Client: The target is a NUDIX domain-containing protein from Thermomonosporaceae, with this sequence: MVFPVYAGKAVLLRVFRHATRRWHVEFPRGFAEAGETGAQTAARELTEEVGVPPAVVEPLGTLHTDTGMTSGEVGLFWARIDAPPRPGGGEGIDRVLLADAARLGALLDDGTITDSFTQVAVLKAERRGLPPFGGG

The starting minibinder is: GLIAEVRELIKEIREGSEEALEKLKEIIEEIIEELEGSKDIVHQSIRRTLKNNLRMLNRLAATKDIAKSFDQDTQLRLDFFADVHLKDLYGQ

Folding the sequences together gives this model.
Amino acid sequence: MVFPVYAGKAVLLRVFRHATRRWHVEFPRGFAEAGETGAQTAARELTEEVGVPPAVVEPLGTLHTDTGMTSGEVGLFWARIDAPPRPGGGEGIDRVLLADAARLGALLDDGTITDSFTQVAVLKAERRGLPPFGGG
Amino acid sequence: GLIAEVRELIKEIREGSEEALEKLKEIIEEIIEELEGSKDIVHQSIRRTLKNNLRMLNRLAATKDIAKSFDQDTQLRLDFFADVHLKDLYGQ
């Protein structure tokens, strides 16, 4: 998963998820290709989903999805992009949302963001003072 | 039909069959191609998930021991493909 930032604001996707039959607000994510590093995966995902490769990629650590049921582990990254993001065609994405720290907080507080991976990425970026948090 | 065939392939892959794994990849690749360019948001969402399933299967194929590497997360994702995706695309 990648937490992208453009012009000091978080870049979120409005994406349709077939599993819930609903629209969700999430950071970009996807599986690695065979032989990709986590940073290479993050760069490819950004190109596919927001149409812009990252200028900077920084690791945020990992999460396990459910240690009681699966071995699923997710690499987390923060990235800066230097060109305007746009929704990737044919990806089930209808728009890109730009959010400063206050808007991210509001989206978390009102239940718009429910994706666990996205919430953990916000926590980790905030604790490190990465944009949009702090003076970045 | 297709759902029953895929369920049998999943079982064979869990047992370590390279041949079953390649057959399942081919089925997924054909569906991904069939859904390409669709304006239906459900098709786009399924296609996106199938591309990731294909990546997962390619990584499984690269392991030394398919059966040992076939974990519960793999089982859950492939079961969702067979029981939900294929049913919604082709079952009525």

Consultant: All structures and binding outcomes here are computer predictions, not measurements.

Client: The first design gives the binder lysine in place of Arg48, phenylalanine in place of Arg55 and lysine in place of Arg59. Does it bind more tightly than its parent, the starting sequence?

Consultant: No, predicted binding is far weaker, and no reliable complex emerges. In the parent, Arg48 forms a salt bridge with target Glu49, Arg55 forms them with target Glu33 and Glu48, and Arg59 rests on target Ala32 and Ala34. Phenylalanine cannot pair with acids, which may explain part of the loss.

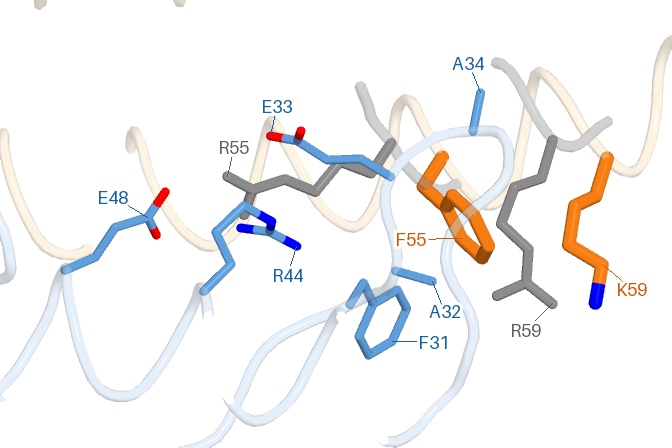
Phenylalanine and lysine in place of Arg55 and Arg59 near target Phe31, Glu33 and Glu48, with old side chains gray, new ones orange and target residues blue. The close-ups each come from a single predicted structure, whose polar contacts are dashed; a bond that most other predictions lack is treated as absent in the text.

Client: How would you rate methionine in place of Arg48 with isoleucine in place of Arg77?

Consultant: Negative for predicted affinity. Met48 touches target Glu91 but gives up the salt bridge to Glu49, while Ile77 lies against target Phe31 as the arginine does. The missing charge pair is a plausible cause.

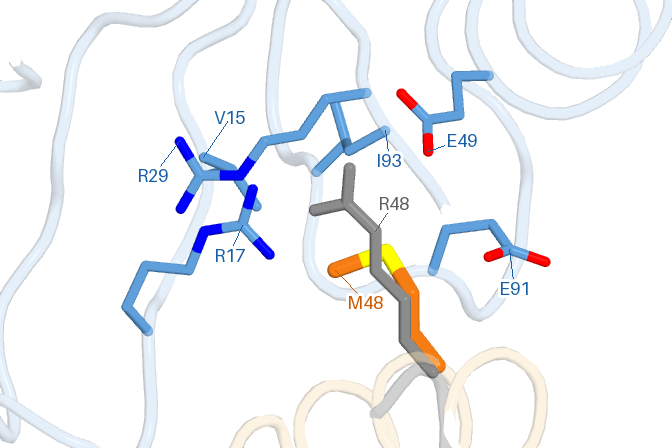
Methionine in place of Arg48, near target Arg17, Glu49 and Glu91.

Client: Is binding diminished with tryptophan in place of both Arg55 and Phe80?

Consultant: Yes, the prediction falls sharply, leaving no trustworthy pose. Tryptophan cannot supply Arg55's salt bridges, and it may be too bulky where Phe80 meets target Ala19. Either could be responsible.

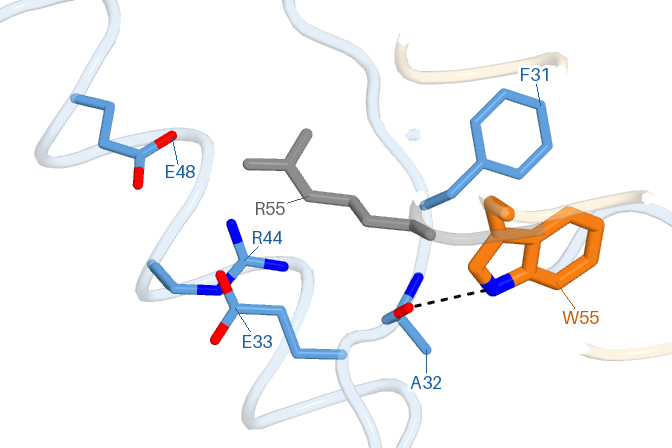
Tryptophan in place of Arg55, near target Phe31, Glu33 and Glu48.

Client: Is the binder stronger or weaker with asparagine in place of Gln44 and histidine in place of Lys51?

Consultant: Much weaker in the prediction, again without a dependable pose. In the parent, these helix 3 residues hold one target loop: Gln44 touches Gly90 and hydrogen-bonds to the Gly92 backbone, and Lys51 pairs with Glu91. The shorter replacements may not reach it.

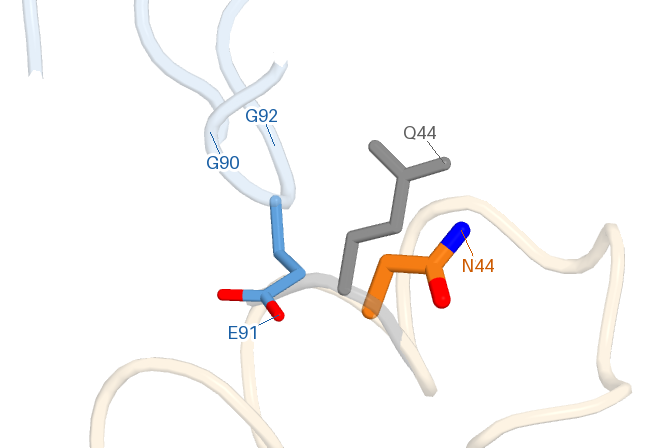
Asparagine in place of Gln44, beside target Gly90, Glu91 and Gly92.

Client: Does glutamine in place of Asp71, with serine in place of Asp88, tighten binding?

Consultant: Yes, it is predicted to, and this design becomes the parent. Gln71 keeps the hydrogen bond to target Ser71. Ser88, on helix 4, keeps the one to target His18 but loses a salt bridge to Arg21. Binder Arg48 now also touches target Glu91. These small shifts do not clearly explain the gain.

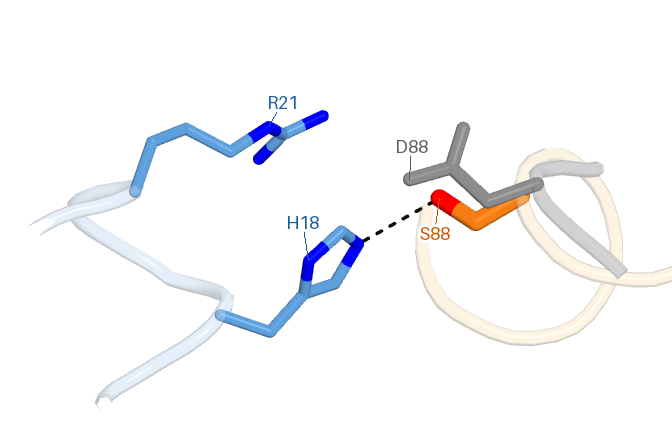
Serine in place of Asp88, near target His18 and Arg21.

Client: How do you rate methionine in place of Ile28, lysine in place of Gln44 and aspartate in place of Asn52?

Consultant: Negative, by the prediction. Position 28 lies off the interface. Lys44 only grazes the target loop and loses the bond to Gly92. Asp52 still touches target Phe31, but loses asparagine's bond to its backbone and sits near the like charge of target Glu45. Either lost bond could matter.

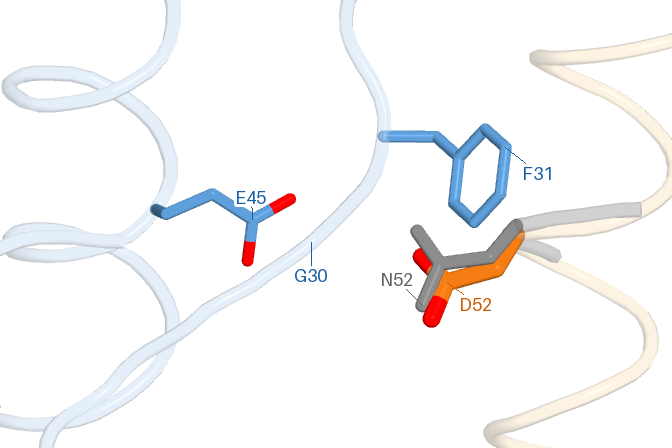
Aspartate in place of Asn52, near target Gly30, Phe31 and Glu45.

Client: Is binding diminished by histidine in place of Val42 and tryptophan in place of Lys51?

Consultant: No, it is predicted to be about the same, and the parent stays. Where valine only touches target His18, His42 hydrogen-bonds to it and lies against Phe16. Trp51 loses the salt bridge to target Glu91, but binder Arg47 forms one instead, perhaps compensating.

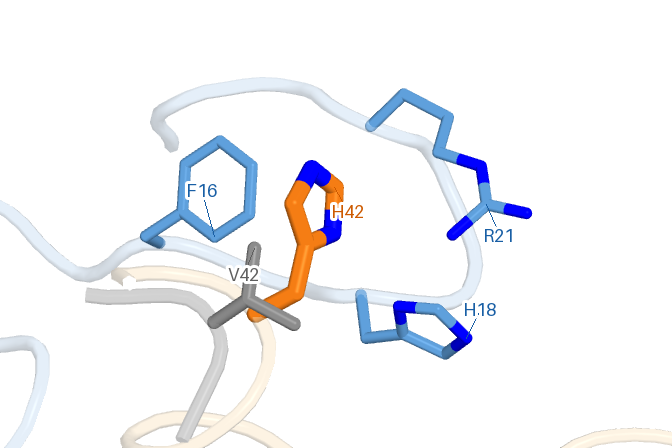
Histidine in place of Val42, near target Phe16, His18 and Arg21.

Client: Stronger or weaker with leucine in place of Gln44 and histidine in place of Asp73?

Consultant: Weaker, as modelled. Leu44 touches target Glu91, but its hydrocarbon side chain cannot bond to the Gly92 backbone. His73 trades packing on target Thr70 for a hydrogen bond to it through the binder's backbone, and touches Gly72. Binder Gln71 also loses its bond to target Ser71, so both loop contacts may be suffering.

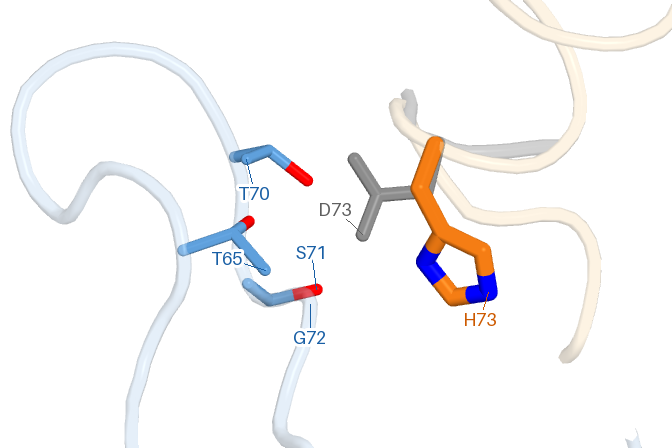
Histidine in place of Asp73, beside target Thr70, Ser71 and Gly72.

Client: Is binding tighter with isoleucine in place of Arg55, leucine in place of Gln71 and glycine in place of Asp73?

Consultant: No, the prediction is weaker. Ile55 still meets target Phe31 and Glu33, but arginine's salt bridges to Glu33, Glu45 and Glu48 are gone. Leu71 cannot hydrogen-bond to target Ser71, and Gly73 leaves target Thr70. Greasy contact alone seems a poor substitute for these polar links.

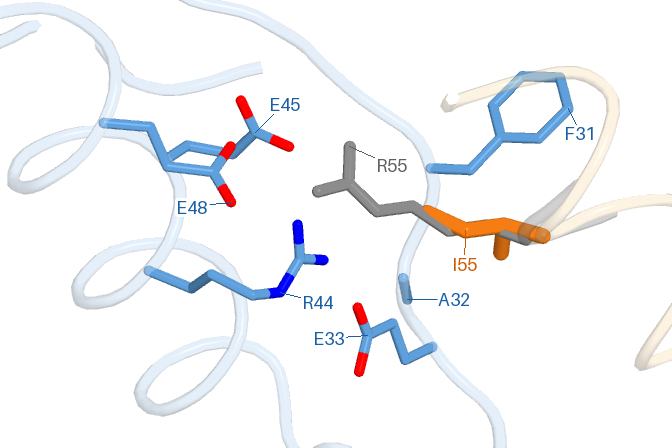
Isoleucine in place of Arg55, near target Phe31, Glu33, Glu45 and Glu48.

Client: What is your rating for aspartate in place of Asn52 with isoleucine in place of Thr74?

Consultant: Positive for predicted affinity, so this is the new parent. This time Asp52 keeps asparagine's contacts with target Gly30 and Phe31, including the backbone bond, despite nearby Glu45. Position 74 makes no lasting target contact with either residue. The contacts leave the gain unexplained, but aspartate is evidently not harmful in every setting.

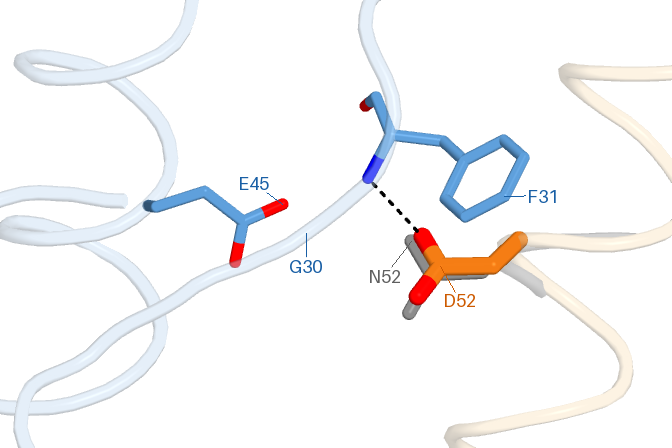
Aspartate in place of Asn52, with target Gly30, Phe31 and Glu45.

Client: Is binding diminished with lysine in place of Gln44 and isoleucine in place of Ser88?

Consultant: Yes, heavily, according to the prediction. Lys44 touches target Gly90 without bonding to Gly92. Ile88 loses serine's hold on target His18 and merely brushes Arg21. Binder Ser45 and His85 gain bonds to His18, apparently not enough to compensate.

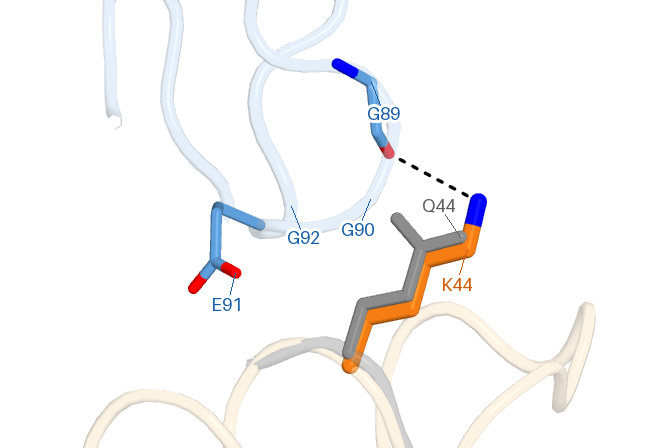
Lysine in place of Gln44, beside target Gly90, Glu91 and Gly92.

Client: And lysine in place of Gln44 with aspartate in place of Gln71: stronger or weaker?

Consultant: Weaker, in the prediction. Asp71 preserves the bond to target Ser71, while Lys44 again lacks the one to Gly92, and binder Ile41 slips off that glycine. Suspicion falls on the lysine, although restoring Asp71 may also undo some of an earlier gain.

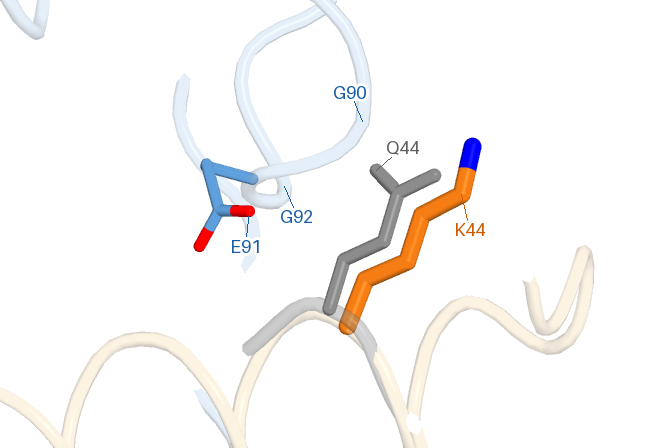
Lysine in place of Gln44, with target residues Gly90 to Gly92.

Client: Does the binder hold more tightly with lysine in place of both Glu36 and Gln44, and isoleucine in place of Ser88?

Consultant: No, computed binding is far weaker. Position 36, in a loop, has no stable target contact. Lys44 hardly reaches target Glu91 and Gly92, and Ile88 hardly reaches target His18. The same two hydrogen bonds are lost as when this pair appears without Lys36.

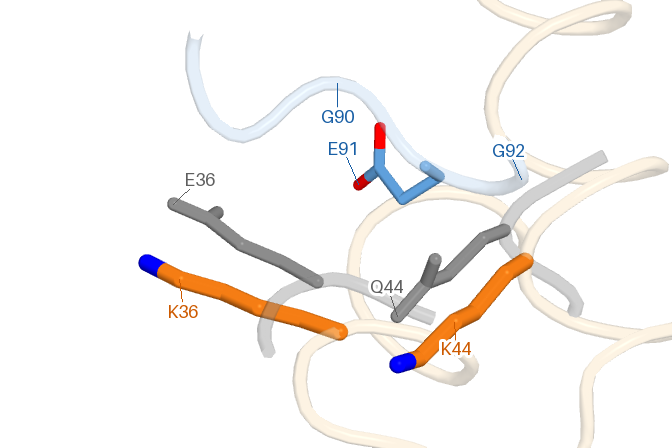
Lysines in place of Gln44 and Glu36, with target Gly90, Glu91 and Gly92.

Client: How would you rate methionine in place of Asp52, phenylalanine in place of Leu76 and arginine in place of Val84?

Consultant: Strongly negative for expected affinity. Met52 covers target Gly30 and Phe31 but loses the backbone bond. Phe76 gives up leucine's faint contact with target Thr70, and Arg84 puts a positive charge near target Arg21. The lost bond and the repulsion are both credible causes.

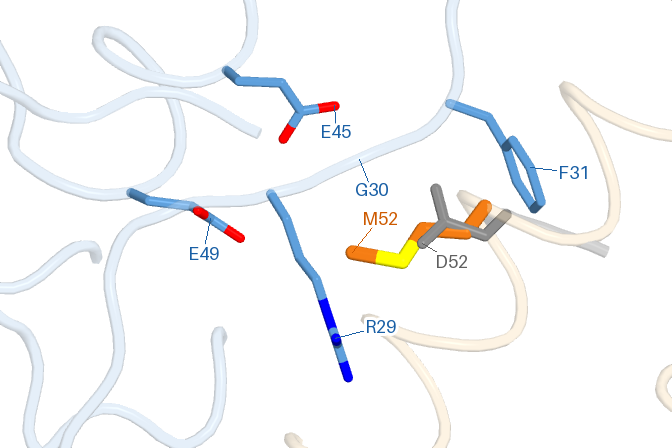
Methionine in place of Asp52, near target Gly30, Phe31 and Glu45.

Client: Is binding diminished with lysine in place of Glu12, serine in place of His85 and isoleucine in place of Ser88?

Consultant: No, it is predicted to be enhanced, and this design takes over as parent. Lys12 is away from the target. Ser85 hydrogen-bonds to target His18, which His85 scarcely touches, and Ile88 packs against it, giving up serine's bond. Binder Ser45 also gains a bond to His18, while Arg48 loses its salt bridge to target Glu49. Ile88 may fit better beside a small residue at 85, or with Gln44 intact, but no design separates these effects.

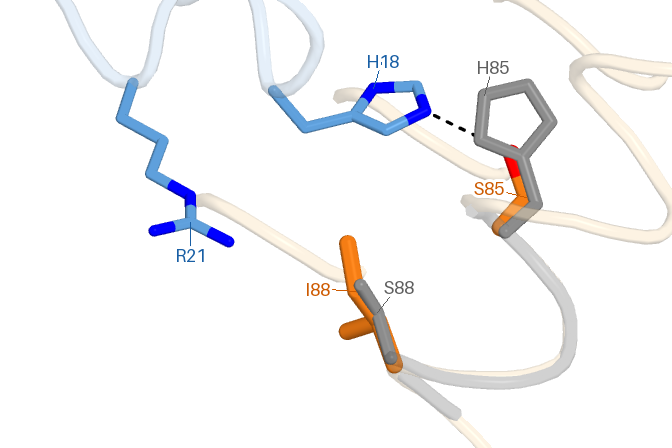
Isoleucine in place of Ser88 and serine in place of His85, near target His18 and Arg21.

Client: Stronger or weaker with serine in place of Ile46 and tyrosine in place of Phe80?

Consultant: Far weaker, as predicted. Ser46 loses most of isoleucine's packing on target His18. Tyr80 keeps the ring's contacts and adds hydrogen bonds to target His18 and the Ala19 backbone. However, binder Ser45 loses a bond to His18, and Gln44 its bond to target Gly92. The new bonds may come at the expense of helix 3's fit.

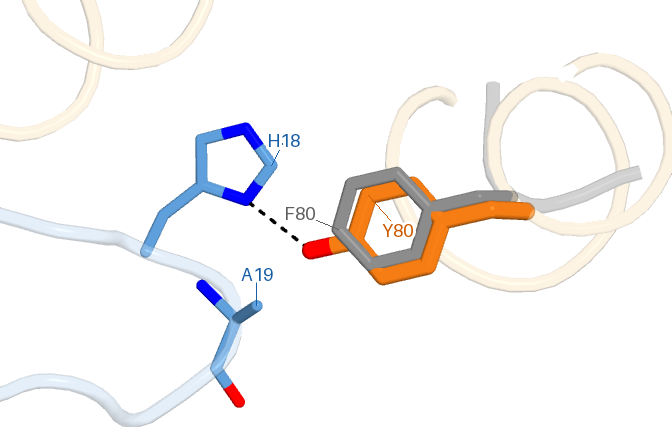
Tyrosine in place of Phe80, beside target His18 and Ala19.

Client: Is binding tighter with arginine in place of Ile41, glutamate in place of Thr49 and histidine in place of Ile88?

Consultant: No, it is predicted to be much weaker. Arg41 stays against target Phe16 and Trp23 but leaves Gly92. Glu49 adds a hydrogen bond to threonine's contact with target His18, and His88 leaves His18 to bond with target Arg21. Putting charges where uncharged side chains pack may cost more than the new bonds return.

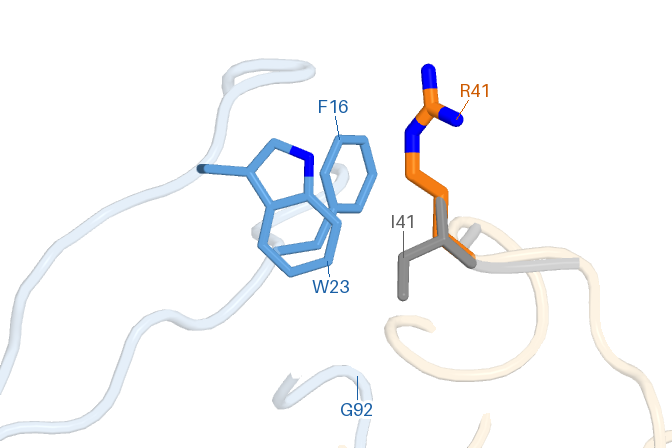
Arginine in place of Ile41, near target Phe16, Trp23 and Gly92.

Client: How do you rate serine in place of Glu15, valine in place of Ala82 and aspartate in place of Ile88?

Consultant: Null for predicted affinity, most likely, so the parent is retained. Positions 15 and 82 do not engage the target. Asp88 exchanges packing on target His18 for a salt bridge to Arg21, apparently an even trade.

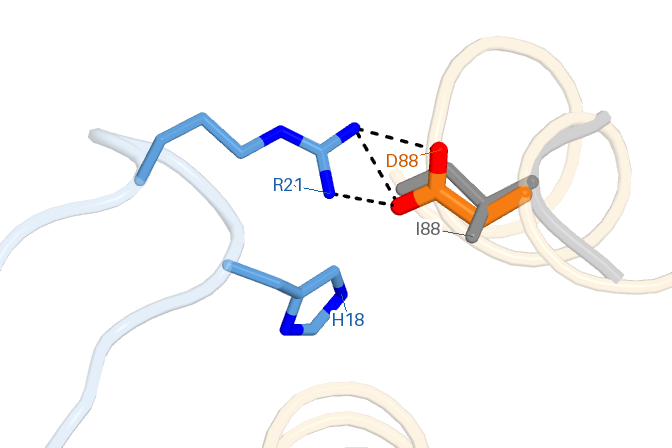
Aspartate in place of Ile88, near target His18 and Arg21.

Client: Is binding diminished with tyrosine in place of both Ser45 and Arg48, and arginine in place of Asn58?

Consultant: Yes, drastically in the prediction, with no convincing pose. In the parent, Ser45 hydrogen-bonds to the target backbone at Phe16 and His18, and Arg48 does so at Phe16 and Glu91, while Asn58 only skims target Glu33 and Ala34. Two large rings probably cannot fit such close quarters.

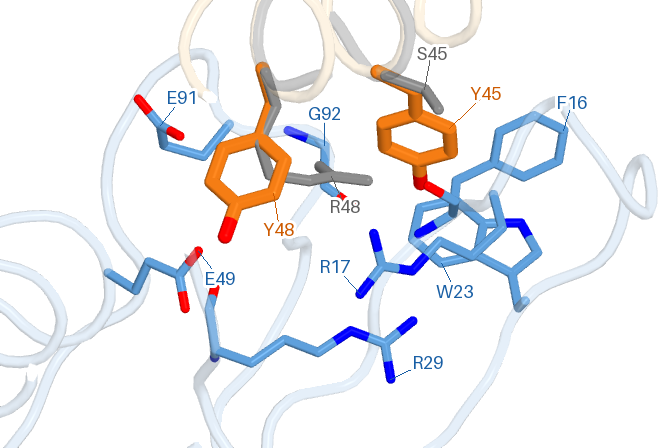
Tyrosines in place of Arg48 and Ser45, laid onto the parent's pose near target Phe16, Arg17, Trp23 and Glu91.

Client: Which design is best overall?

Consultant: The one carrying Lys12, Asp52, Gln71, Ile74, Ser85 and Ile88. It has a confidently modelled interface and is predicted to bind far better than the start. Its sequence is: GLIAEVRELIKKIREGSEEALEKLKEIIEEIIEELEGSKDIVHQSIRRTLKDNLRMLNRLAATKDIAKSFQQDIQLRLDFFADVSLKILYGQ

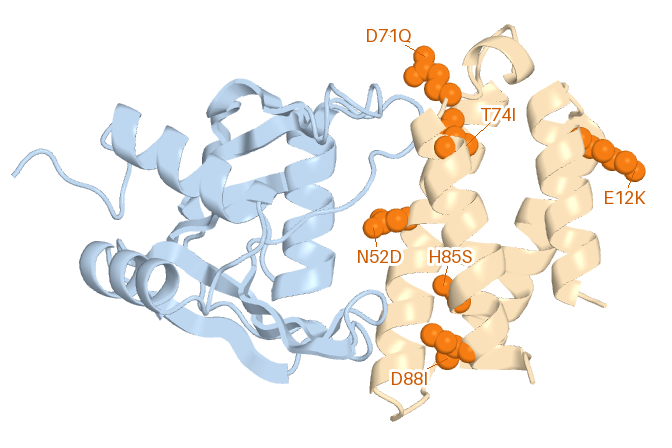
The final complex, with the target pale blue, the binder pale orange and side chains that differ from the start as orange spheres.

Client: What does this target want from a binder?

Consultant: The predictions favor an interface carried by helix 3, though replacements always come in groups, so individual roles are inferred. They favor hydrophobic Ile41 against target Phe16 and Trp23, small Ser45 against the target backbone, and Gln44 bonding to target Gly92. Position 52 suits a short polar side chain that bonds to the backbone of target Phe31. Arginine is favored at 48, and at 55, where it reaches target Glu33, Glu45 and Glu48.

Around target His18, the predictions favor packing from binder Ile46, Thr49 and Phe80, with a hydrogen bond from Ser85. Position 88 accepts isoleucine or aspartate, and position 71 suits a polar partner for target Ser71.

They argue against replacing Gln44, Arg48 or Arg55, against bulk at 45 or 80, and against positive charge beside the target's aromatic patch or Arg21. Extra hydrogen bonds appear to be of little use when they disturb the existing fit.